# Side-chain edits at a nanobody interface with a DUF960 protein

The starting design was a 125-residue nanobody (VHH) modelled against a DUF960 domain-containing protein from Butyricicoccus pullicaecorum. All structures and binding effects described here are computational predictions, with no experimental measurements behind them.

Target sequence, possibly one domain of the protein: MKPRYITCGIQTTIPPWLQTLLWYMRDSMEVSERDYLQIFHLSCDGDRQRIEHTQEQPEYKHIVTIPGEQPVEVKVYIIEDPDHITMLLADEY

Starting nanobody: QVQLVESGGGSVQAGGSLRLSCAASGSTFSINAMGWFRQAPGKEREGVAALRWDYGSTYYANSVKGRFTVSLDNAKNTVYLQMNSLKPEDTALYYCAASTEKILFFLRAEAYEYWGQGTQVTVSA

The predicted pose of the binder on its target:
């Protein structure tokens, strides 16, 4: 079981409920193989939070739009390394 | 700077195997990733397989998973592509590529700075 980390940018930008949802979306993927890089495009859809979750190999795309008081506009990565997994903002990479 | 030399291409019958080699020279300590790409006539260049230099993590296009294996011999600064169960669709000019920068998308050609001249692989029915 690999330890999971978040960056300072995630901590200050992504509310905890949304962090939990992003981890859940990764963990619940219905794919033959989970890629090392998970890409989450967080965007505003009116007053709703849109989340587009993708990976390259094998191709996967899942979009969720949910109620959110203050939707965030940012790209988030979850990157799996051999001994840990990290959630970070794309611009922190 | 980094120089890359491919070898091991050739002709083989469908179902056969080939092993490509890519020898890196020059500033090899600065390499972060190496990858194999291919281009068939009339088609765009596509990523086939890649690896991270430090961790040895490997990445494969869906069309070659289970058939191709990329590996690294650190002592020789050489990356190999073992190609098994070859199909006519695998016929292409195969290129080795290297990046000295940290990259995120290992099968995208634009991520790589240095390129070899290519080695031809021909798979006949």
């Amino acid at each position: 079981m690999k330890p999971r980390y978040i960056t300072c940018g995630i901590q200050t930008t992504i509310p905890p409920w949304l962090q939990t949802l992003l981890w859940y979306m990764r963990d619940s993927m219905e794919v033959s193989e989970r890629d090392y890089l998970q890409i989450f495009h967080l965007s505003c859809d009116g007053d709703r939070q849109r989340i587009e979750h993708t990976q390259e190999q094998p191709e996967y795309k899942h979009i969720v739009t949910i109620p959110g008081e203050q939707p965030v506009e940012v790209k988030v990565y979850i990157i799996e390394d051999p001994d840990h997994i990290t959630m970070l903002l794309a611009d922190e990479y | 700077q980094v120089q890359l030399v491919e070898s091991g291409g050739g002709s083989v019958q469908a179902g056969g195997s080939l092993r490509l080699s890519c020898a890196a020279s020059g500033s090899t300590f600065s390499i972060n990733a190496m990858g194999w790409f291919r281009q068939a006539p009339g088609k765009e260049r596509e990523g086939v397989a890649a690896l991270r230099w430090d961790y040895g993590s490997t990445y494969y296009a869906n069309s070659v998973k289970g058939r191709f294996t990329v590996s690294l011999d650190n002592a020789k600064n050489t990356v190999y592509l073992q190609m098994n169960s070859l199909k006519p669709e695998d016929t292409a000019l195969y290129y080795c590529a290297a990046s000295t920068e940290k990259i995120l998308f290992f099968l995208r050609a634009e991520a790589y700075e240095y390129w070899g001249q290519g080695t031809q692989v021909t798979v006949s029915a």

Residues are numbered sequentially along each chain, without an antibody numbering scheme.

The nanobody's CDR3 loop lay across strand residues and neighbouring loops of the target. Its L104 touched target L37, Y77, I79 and Y93, while its F105 met target L37, I39 and E56. Binder F106 and Y59 rested against target Y36, and binder K102 against target Y93. Salt bridges joined binder R52 to target D81, binder K65 to target E33, and binder R108 to target E56.

Each design was compared with the parent sequence, meaning the best one up to that point.

## R52W/L104I

R52W in CDR2 with L104I in CDR3 ranked lower and was discarded. The complex could not be modelled reliably, so the new contacts are unknown. Tryptophan cannot reproduce arginine's salt bridge to target D81, and isoleucine reshapes a hydrophobic contact, but this design alone could not separate those effects.

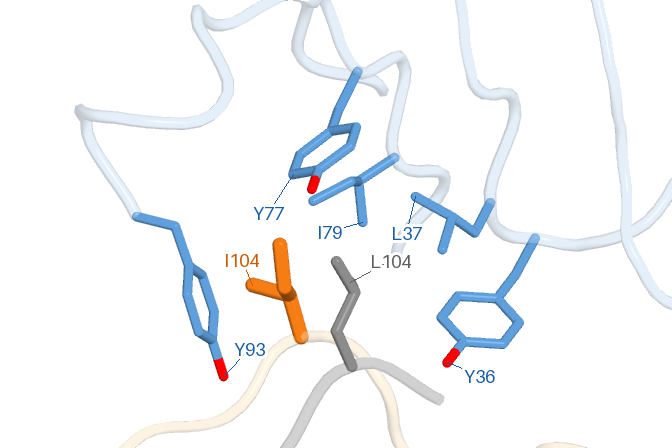
L104I beside target Y36, L37, Y77, I79 and Y93, with the old side chain gray, the new one orange and target residues blue. Dashes in these pictures mark polar contacts in a single prediction; the text goes by what most predictions agree on, which may be fewer bonds.

## I103S/A109P

The CDR3 pair I103S/A109P ranked higher and became the parent sequence. Binder I103 had made a backbone hydrogen bond to target Y93, whereas serine only grazed it, and binder Y55 lost contact with target P82. Position 109 had no consistent target contact before or after. These contacts do not explain the gain, although proline may have stiffened the loop.

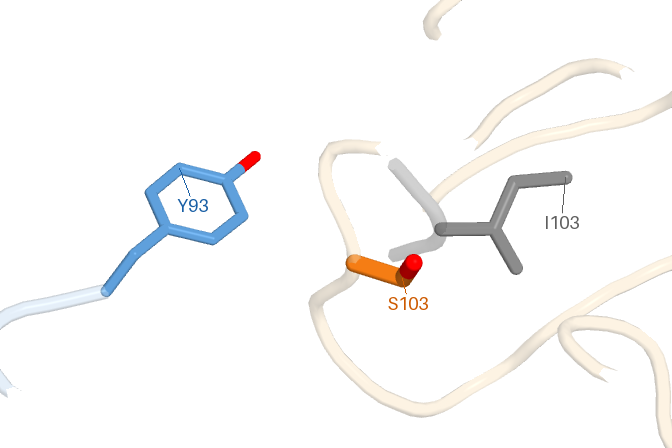
I103S beside target Y93.

## L104I

On its own, L104I ranked much higher and was carried forward. Like leucine, isoleucine lay against target L37, Y77, I79 and Y93 and hydrogen-bonded through its backbone to target Y36. With the partners unchanged, a better fit of side chain or backbone is a plausible reason. The result also casts suspicion on R52W in the earlier pair, although the parent sequence differed.

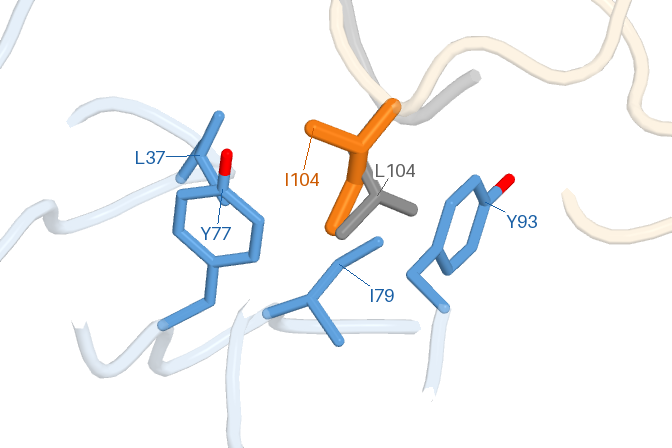
L104I among target L37, Y77, I79 and Y93.

## N32Y

N32Y in CDR1 ranked about level with the parent sequence and was not adopted. Asparagine had made no lasting contact, while the longer tyrosine reached target Y93 with a hydrogen bond. A new hydrogen bond may bring little when it merely replaces one to water.

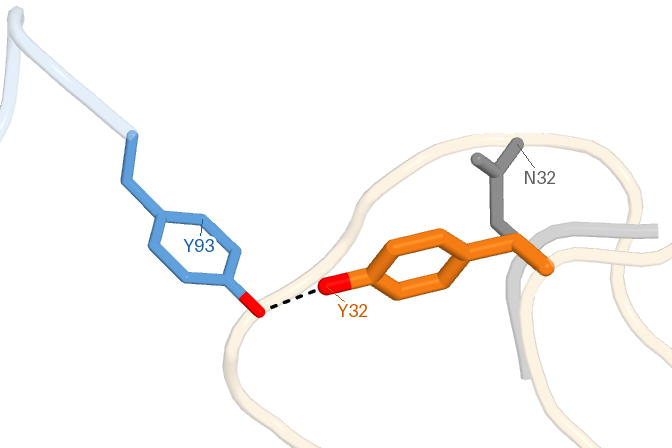
N32Y beside target Y93.

## S103V/L107Y

Combining S103V and L107Y in CDR3 gave a design that ranked much lower and was dropped. Serine in the current parent sequence and valine both made a backbone hydrogen bond to target Y93. Binder L107 had only brushed target Y36; tyrosine lay against target Y36 and Q57 and hydrogen-bonded to target D35.

Meanwhile, binder S57 lost its hydrogen bond to target D81, and binder Y59 its contact with target I79. The larger ring may have displaced CDR2, but neither edit was tested alone.

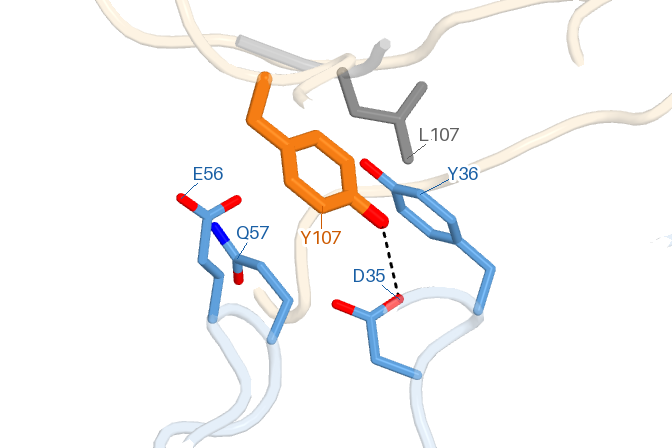
L107Y near target D35, Y36, E56 and Q57.

## N32Y/T100V

N32Y/T100V left the ranking essentially unchanged, and the parent sequence stayed. Binder Y32 again hydrogen-bonded to target Y93. CDR3 position 100 made no regular contact as threonine or valine, so exchanging its hydroxyl for a methyl added nothing evident.

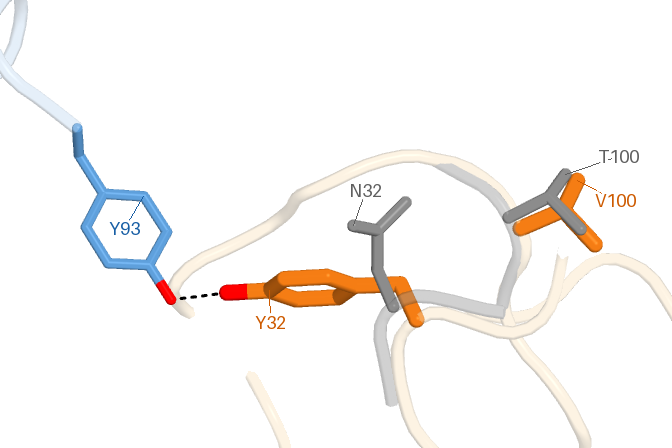
N32Y/T100V, with target Y93.

## F106K

F106K in CDR3 ranked far lower and was set aside. Lysine preserved both the backbone hydrogen bond and the packing with target Y36, and added a hydrogen bond to target Y93. However, binder K102 lost contact with target Y93, and binder Y59 with target I79. A flexible, charged chain was probably a poor substitute for a flat ring against a tyrosine.

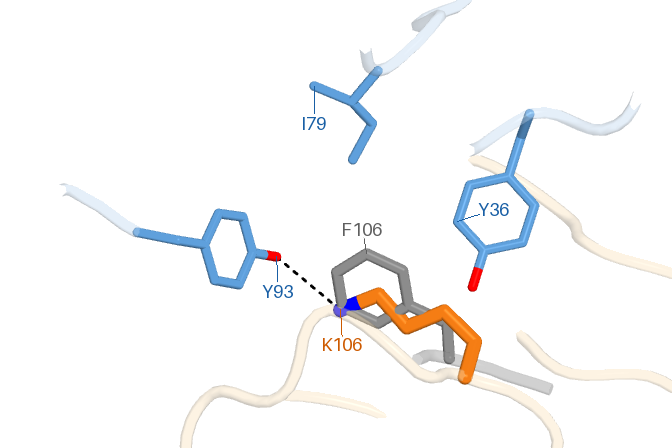
F106K near target Y36, I79 and Y93.

## F106V

The design carrying F106V ranked much lower and was not kept. Valine retained the contact and backbone hydrogen bond with target Y36. Binder R52 gained a hydrogen bond to target Y93, while binder Y59 again parted from target I79. Since valine is uncharged, lysine's charge is unlikely to be the whole explanation at this position. Both results suggest a need for phenylalanine's broad aromatic surface.

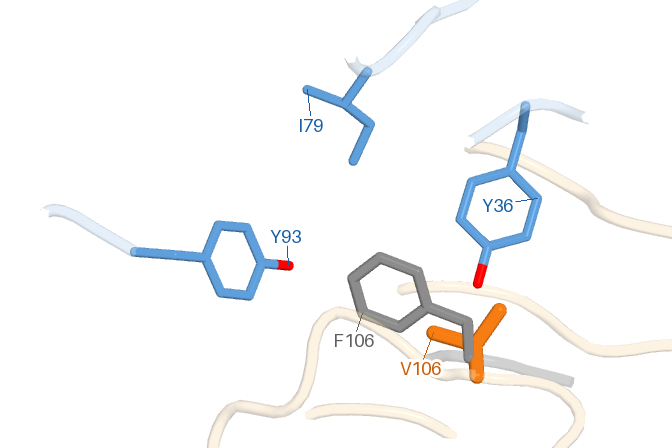
F106V near target Y36, I79 and Y93.

## R52M/K102F

R52M in CDR2 with K102F in CDR3 ranked far below the parent sequence, which was retained. No dependable binding arrangement emerged. Methionine removed the charge that had paired with target D81, and phenylalanine replaced the lysine that had lain against target Y93. Both designs lacking R52 thus had uncertain poses, which hints at a role for it without isolating one.

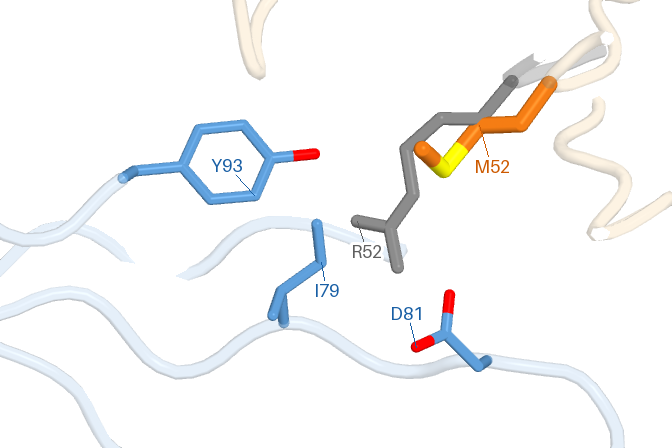
R52M near target I79, D81 and Y93.

## S57V/I104P

S57V in CDR2 with I104P in CDR3 ranked higher and became the parent sequence. Binder S57 had touched and hydrogen-bonded to target D81; valine instead met target P82, a suitable nonpolar partner. Proline at 104 kept the backbone hydrogen bond to target Y36 and the contacts with target L37, Y77 and Y93, but gave up target I79.

The binder's framework also shifted its contacts. Its Y60 and N62 gained backbone hydrogen bonds to target Q57, and N62 settled against that residue in place of target E33. Binder Y59 lost its contacts with target I79 and D81. A stiffer CDR3 and a slight reseating could explain the gain, which belongs to the pair of edits.

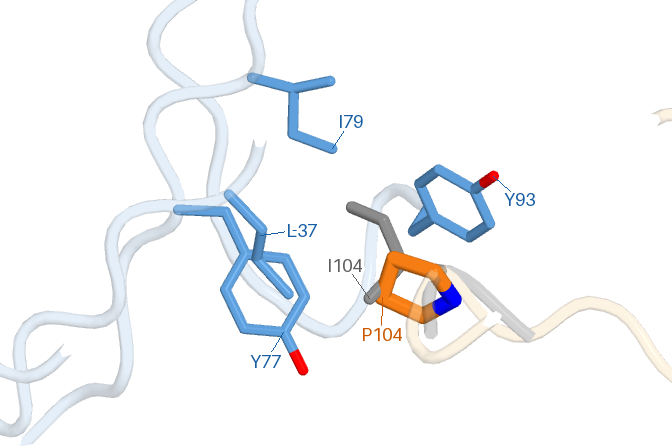
I104P among target L37, Y77, I79 and Y93.

## V57A/A111S

V57A/A111S ranked lower and was discarded. Alanine still touched target P82, and CDR3 position 111 had no persistent contact in either form. Binder Y55 gained packing and a hydrogen bond with target H84, and binder Y59 bonded to target D81. Against this, binder N62 lost its backbone bond to target Q57, and binder R108 its packing against target E56. The smaller residue at 57 may have let the nanobody tilt, though A111S could have contributed.

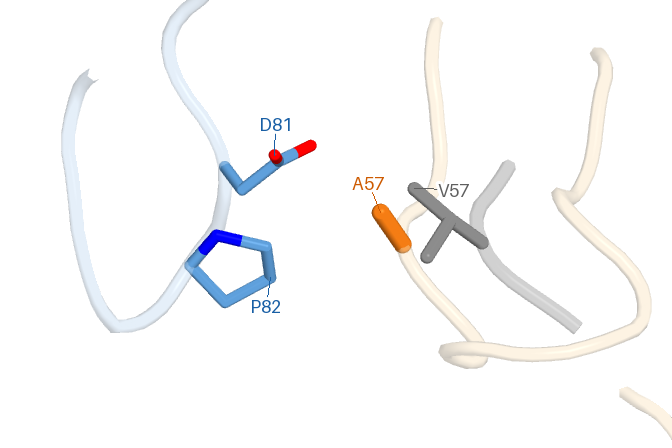
V57A beside target D81 and P82.

## F105Y/F106Y

Adding hydroxyls to two CDR3 rings, F105Y/F106Y, produced a design that ranked much lower and was dropped. Binder Y105 stayed against target L37, I39 and Y77 and gained hydrogen bonds to target K75 and Y77. Binder Y106 kept its interactions with target Y36 and added a hydrogen bond to target Y93. The contacts alone do not explain the decline; one possibility is that stripping water from the hydroxyls cost more than the new bonds returned.

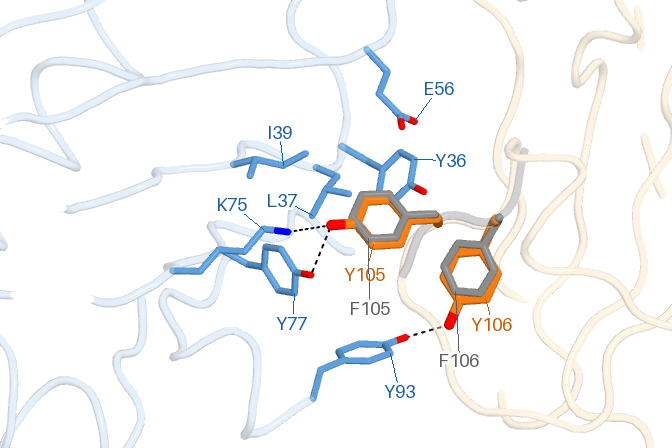
F105Y/F106Y among target Y36, L37, I39, E56, K75, Y77 and Y93.

## E101K

The CDR3 charge reversal E101K ranked lower, leaving the parent sequence in place. Neither side chain engaged the target consistently, yet binder Y60 lost its backbone hydrogen bond to target Q57. The effect was presumably indirect, perhaps through repulsion from the neighbouring binder K102.

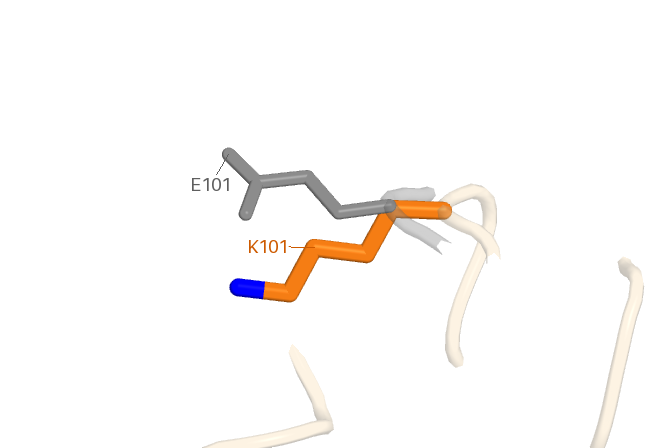
E101K, with no target residue close enough to be drawn.

## N32Y

Applied to the parent sequence containing V57 and P104, N32Y ranked higher and was adopted. Where asparagine had made no lasting contact, tyrosine now both hydrogen-bonded to target Y93 and packed against it. The earlier N32Y designs had shown only the hydrogen bond. The intervening edits may have brought the rings together, making the same substitution useful in a new setting.

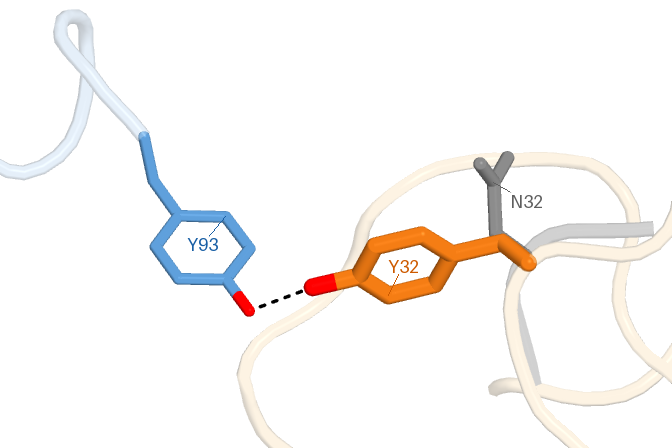
N32Y beside target Y93.

## Y59W

Y59W in CDR2 ranked far lower and was not kept. Tryptophan touched target Y36 as tyrosine had, but binder Y32 lost its packing against target Y93. The bulkier ring may have shifted the nanobody enough to disturb that separate contact.

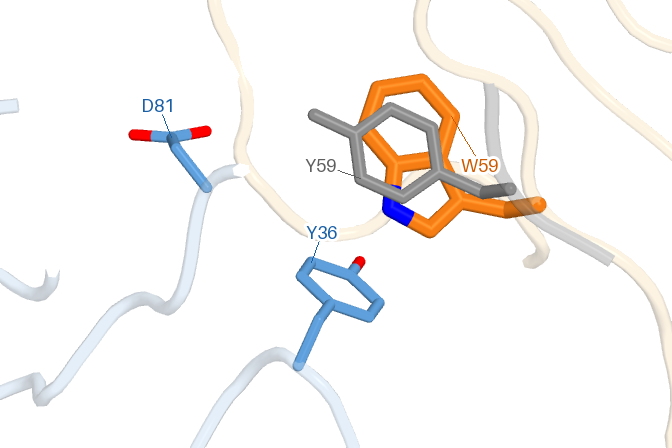
Y59W near target Y36 and D81.

## Y32M/F105L

With Y32M in CDR1 and F105L in CDR3, the design ranked much lower and was discarded. Its placement on the target was too uncertain to assign contacts. The edits removed both the ring that had engaged target Y93 and the one covering target L37, I39 and Y77. Aliphatic replacements may have filled these sites poorly, though their separate effects are unknown.

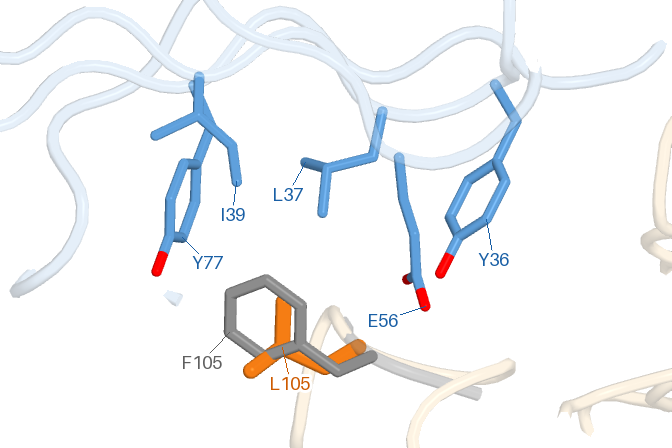
F105L near target Y36, L37, I39, E56 and Y77.

## S103V/F105P

The CDR3 pair S103V/F105P ranked far lower and was set aside, with no trustworthy model of the complex. Binder S103 had only skimmed target Y93, whereas F105 had covered target L37, I39 and Y77. Proline would offer less surface there and constrain the backbone directly after P104. However, S103V had also appeared in an earlier low-ranking design, so it may share responsibility.

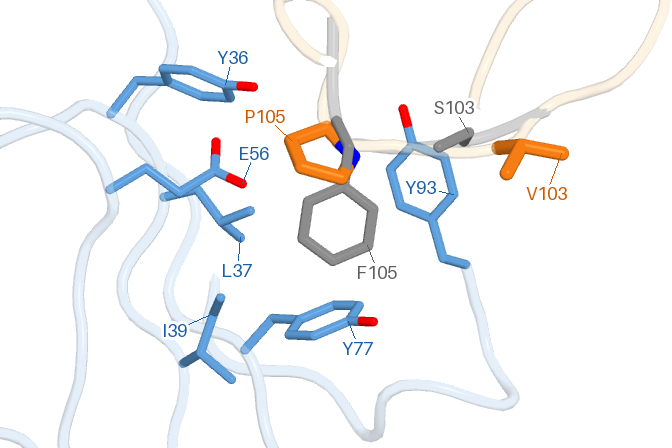
S103V/F105P laid onto the earlier design's pose, with target Y36, L37, I39, E56, Y77 and Y93.

## Y59S/R108K

Y59S in CDR2 with R108K in CDR3 ranked much lower, and the parent sequence stood. Serine made only glancing contact with target D35 and Y36, where tyrosine had rested firmly on Y36. Lysine kept the salt bridge to target E56 but lost arginine's packing against it.

Binder N62 moved from packing against target Q57 to P58, binder K65 bonded to the target Q57 backbone, and binder F105 reached target E56. Backbone hydrogen bonds from binder Y60 to target Q57 and from binder F106 to target Y36 disappeared. The smaller side chains apparently loosened the arrangement, with neither edit's share isolated.

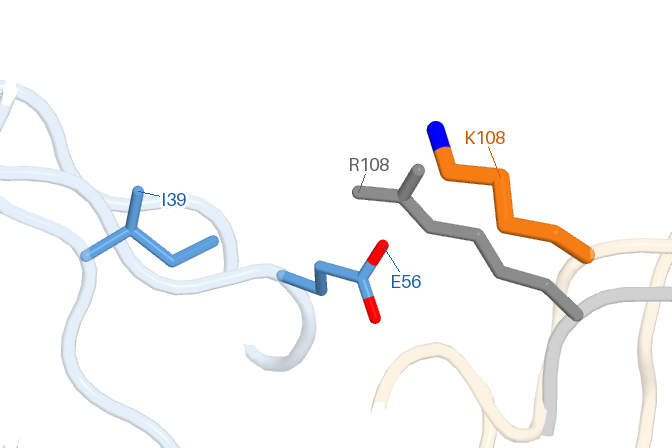
R108K near target I39 and E56.

## The final design

The best design overall carried N32Y, S57V, I103S, L104P and A109P relative to the start. It ranked much higher than the starting design, and its interface was predicted with confidence.

Final nanobody: QVQLVESGGGSVQAGGSLRLSCAASGSTFSIYAMGWFRQAPGKEREGVAALRWDYGVTYYANSVKGRFTVSLDNAKNTVYLQMNSLKPEDTALYYCAASTEKSPFFLRPEAYEYWGQGTQVTVSA

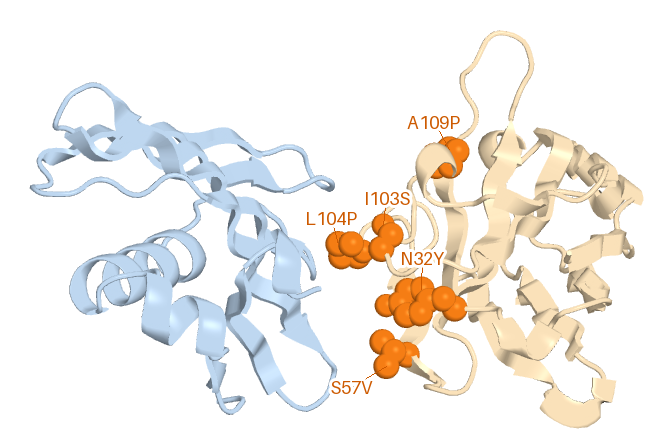
The final complex, with the target pale blue, the binder pale orange and side chains that differ from the start shown as orange spheres.

## What this target wants from a binder

The predictions favor a nonpolar CDR3 core at binder positions 104 to 106. Position 104 suited isoleucine, or proline together with V57, against target L37, Y77 and Y93. Phenylalanine was preferred at 105, over the strand residues L37, I39 and Y77 of the target, although it was only replaced in paired edits. The evidence is more direct for phenylalanine at 106, against target Y36. Both 104 and 106 also made backbone hydrogen bonds to that tyrosine.

Around this core, the models favor binder Y59 against target Y36, V57 against target P82, and K102 and Y32 against target Y93, the latter where its ring can pack. Binder R108 and K65 supply positive charges for target E56 and E33, while binder Y60 and N62 make backbone hydrogen bonds to target Q57. Keeping R52 and E101 is prudent, although neither was among the final contacts.

The predictions argue against lysine or valine at 106, tryptophan at 59, lysine at 101 and hydroxyls on both core phenylalanines. Extra hydrogen bonds repeatedly failed to raise the ranking, so they are a poor reason to disturb rings that already fit.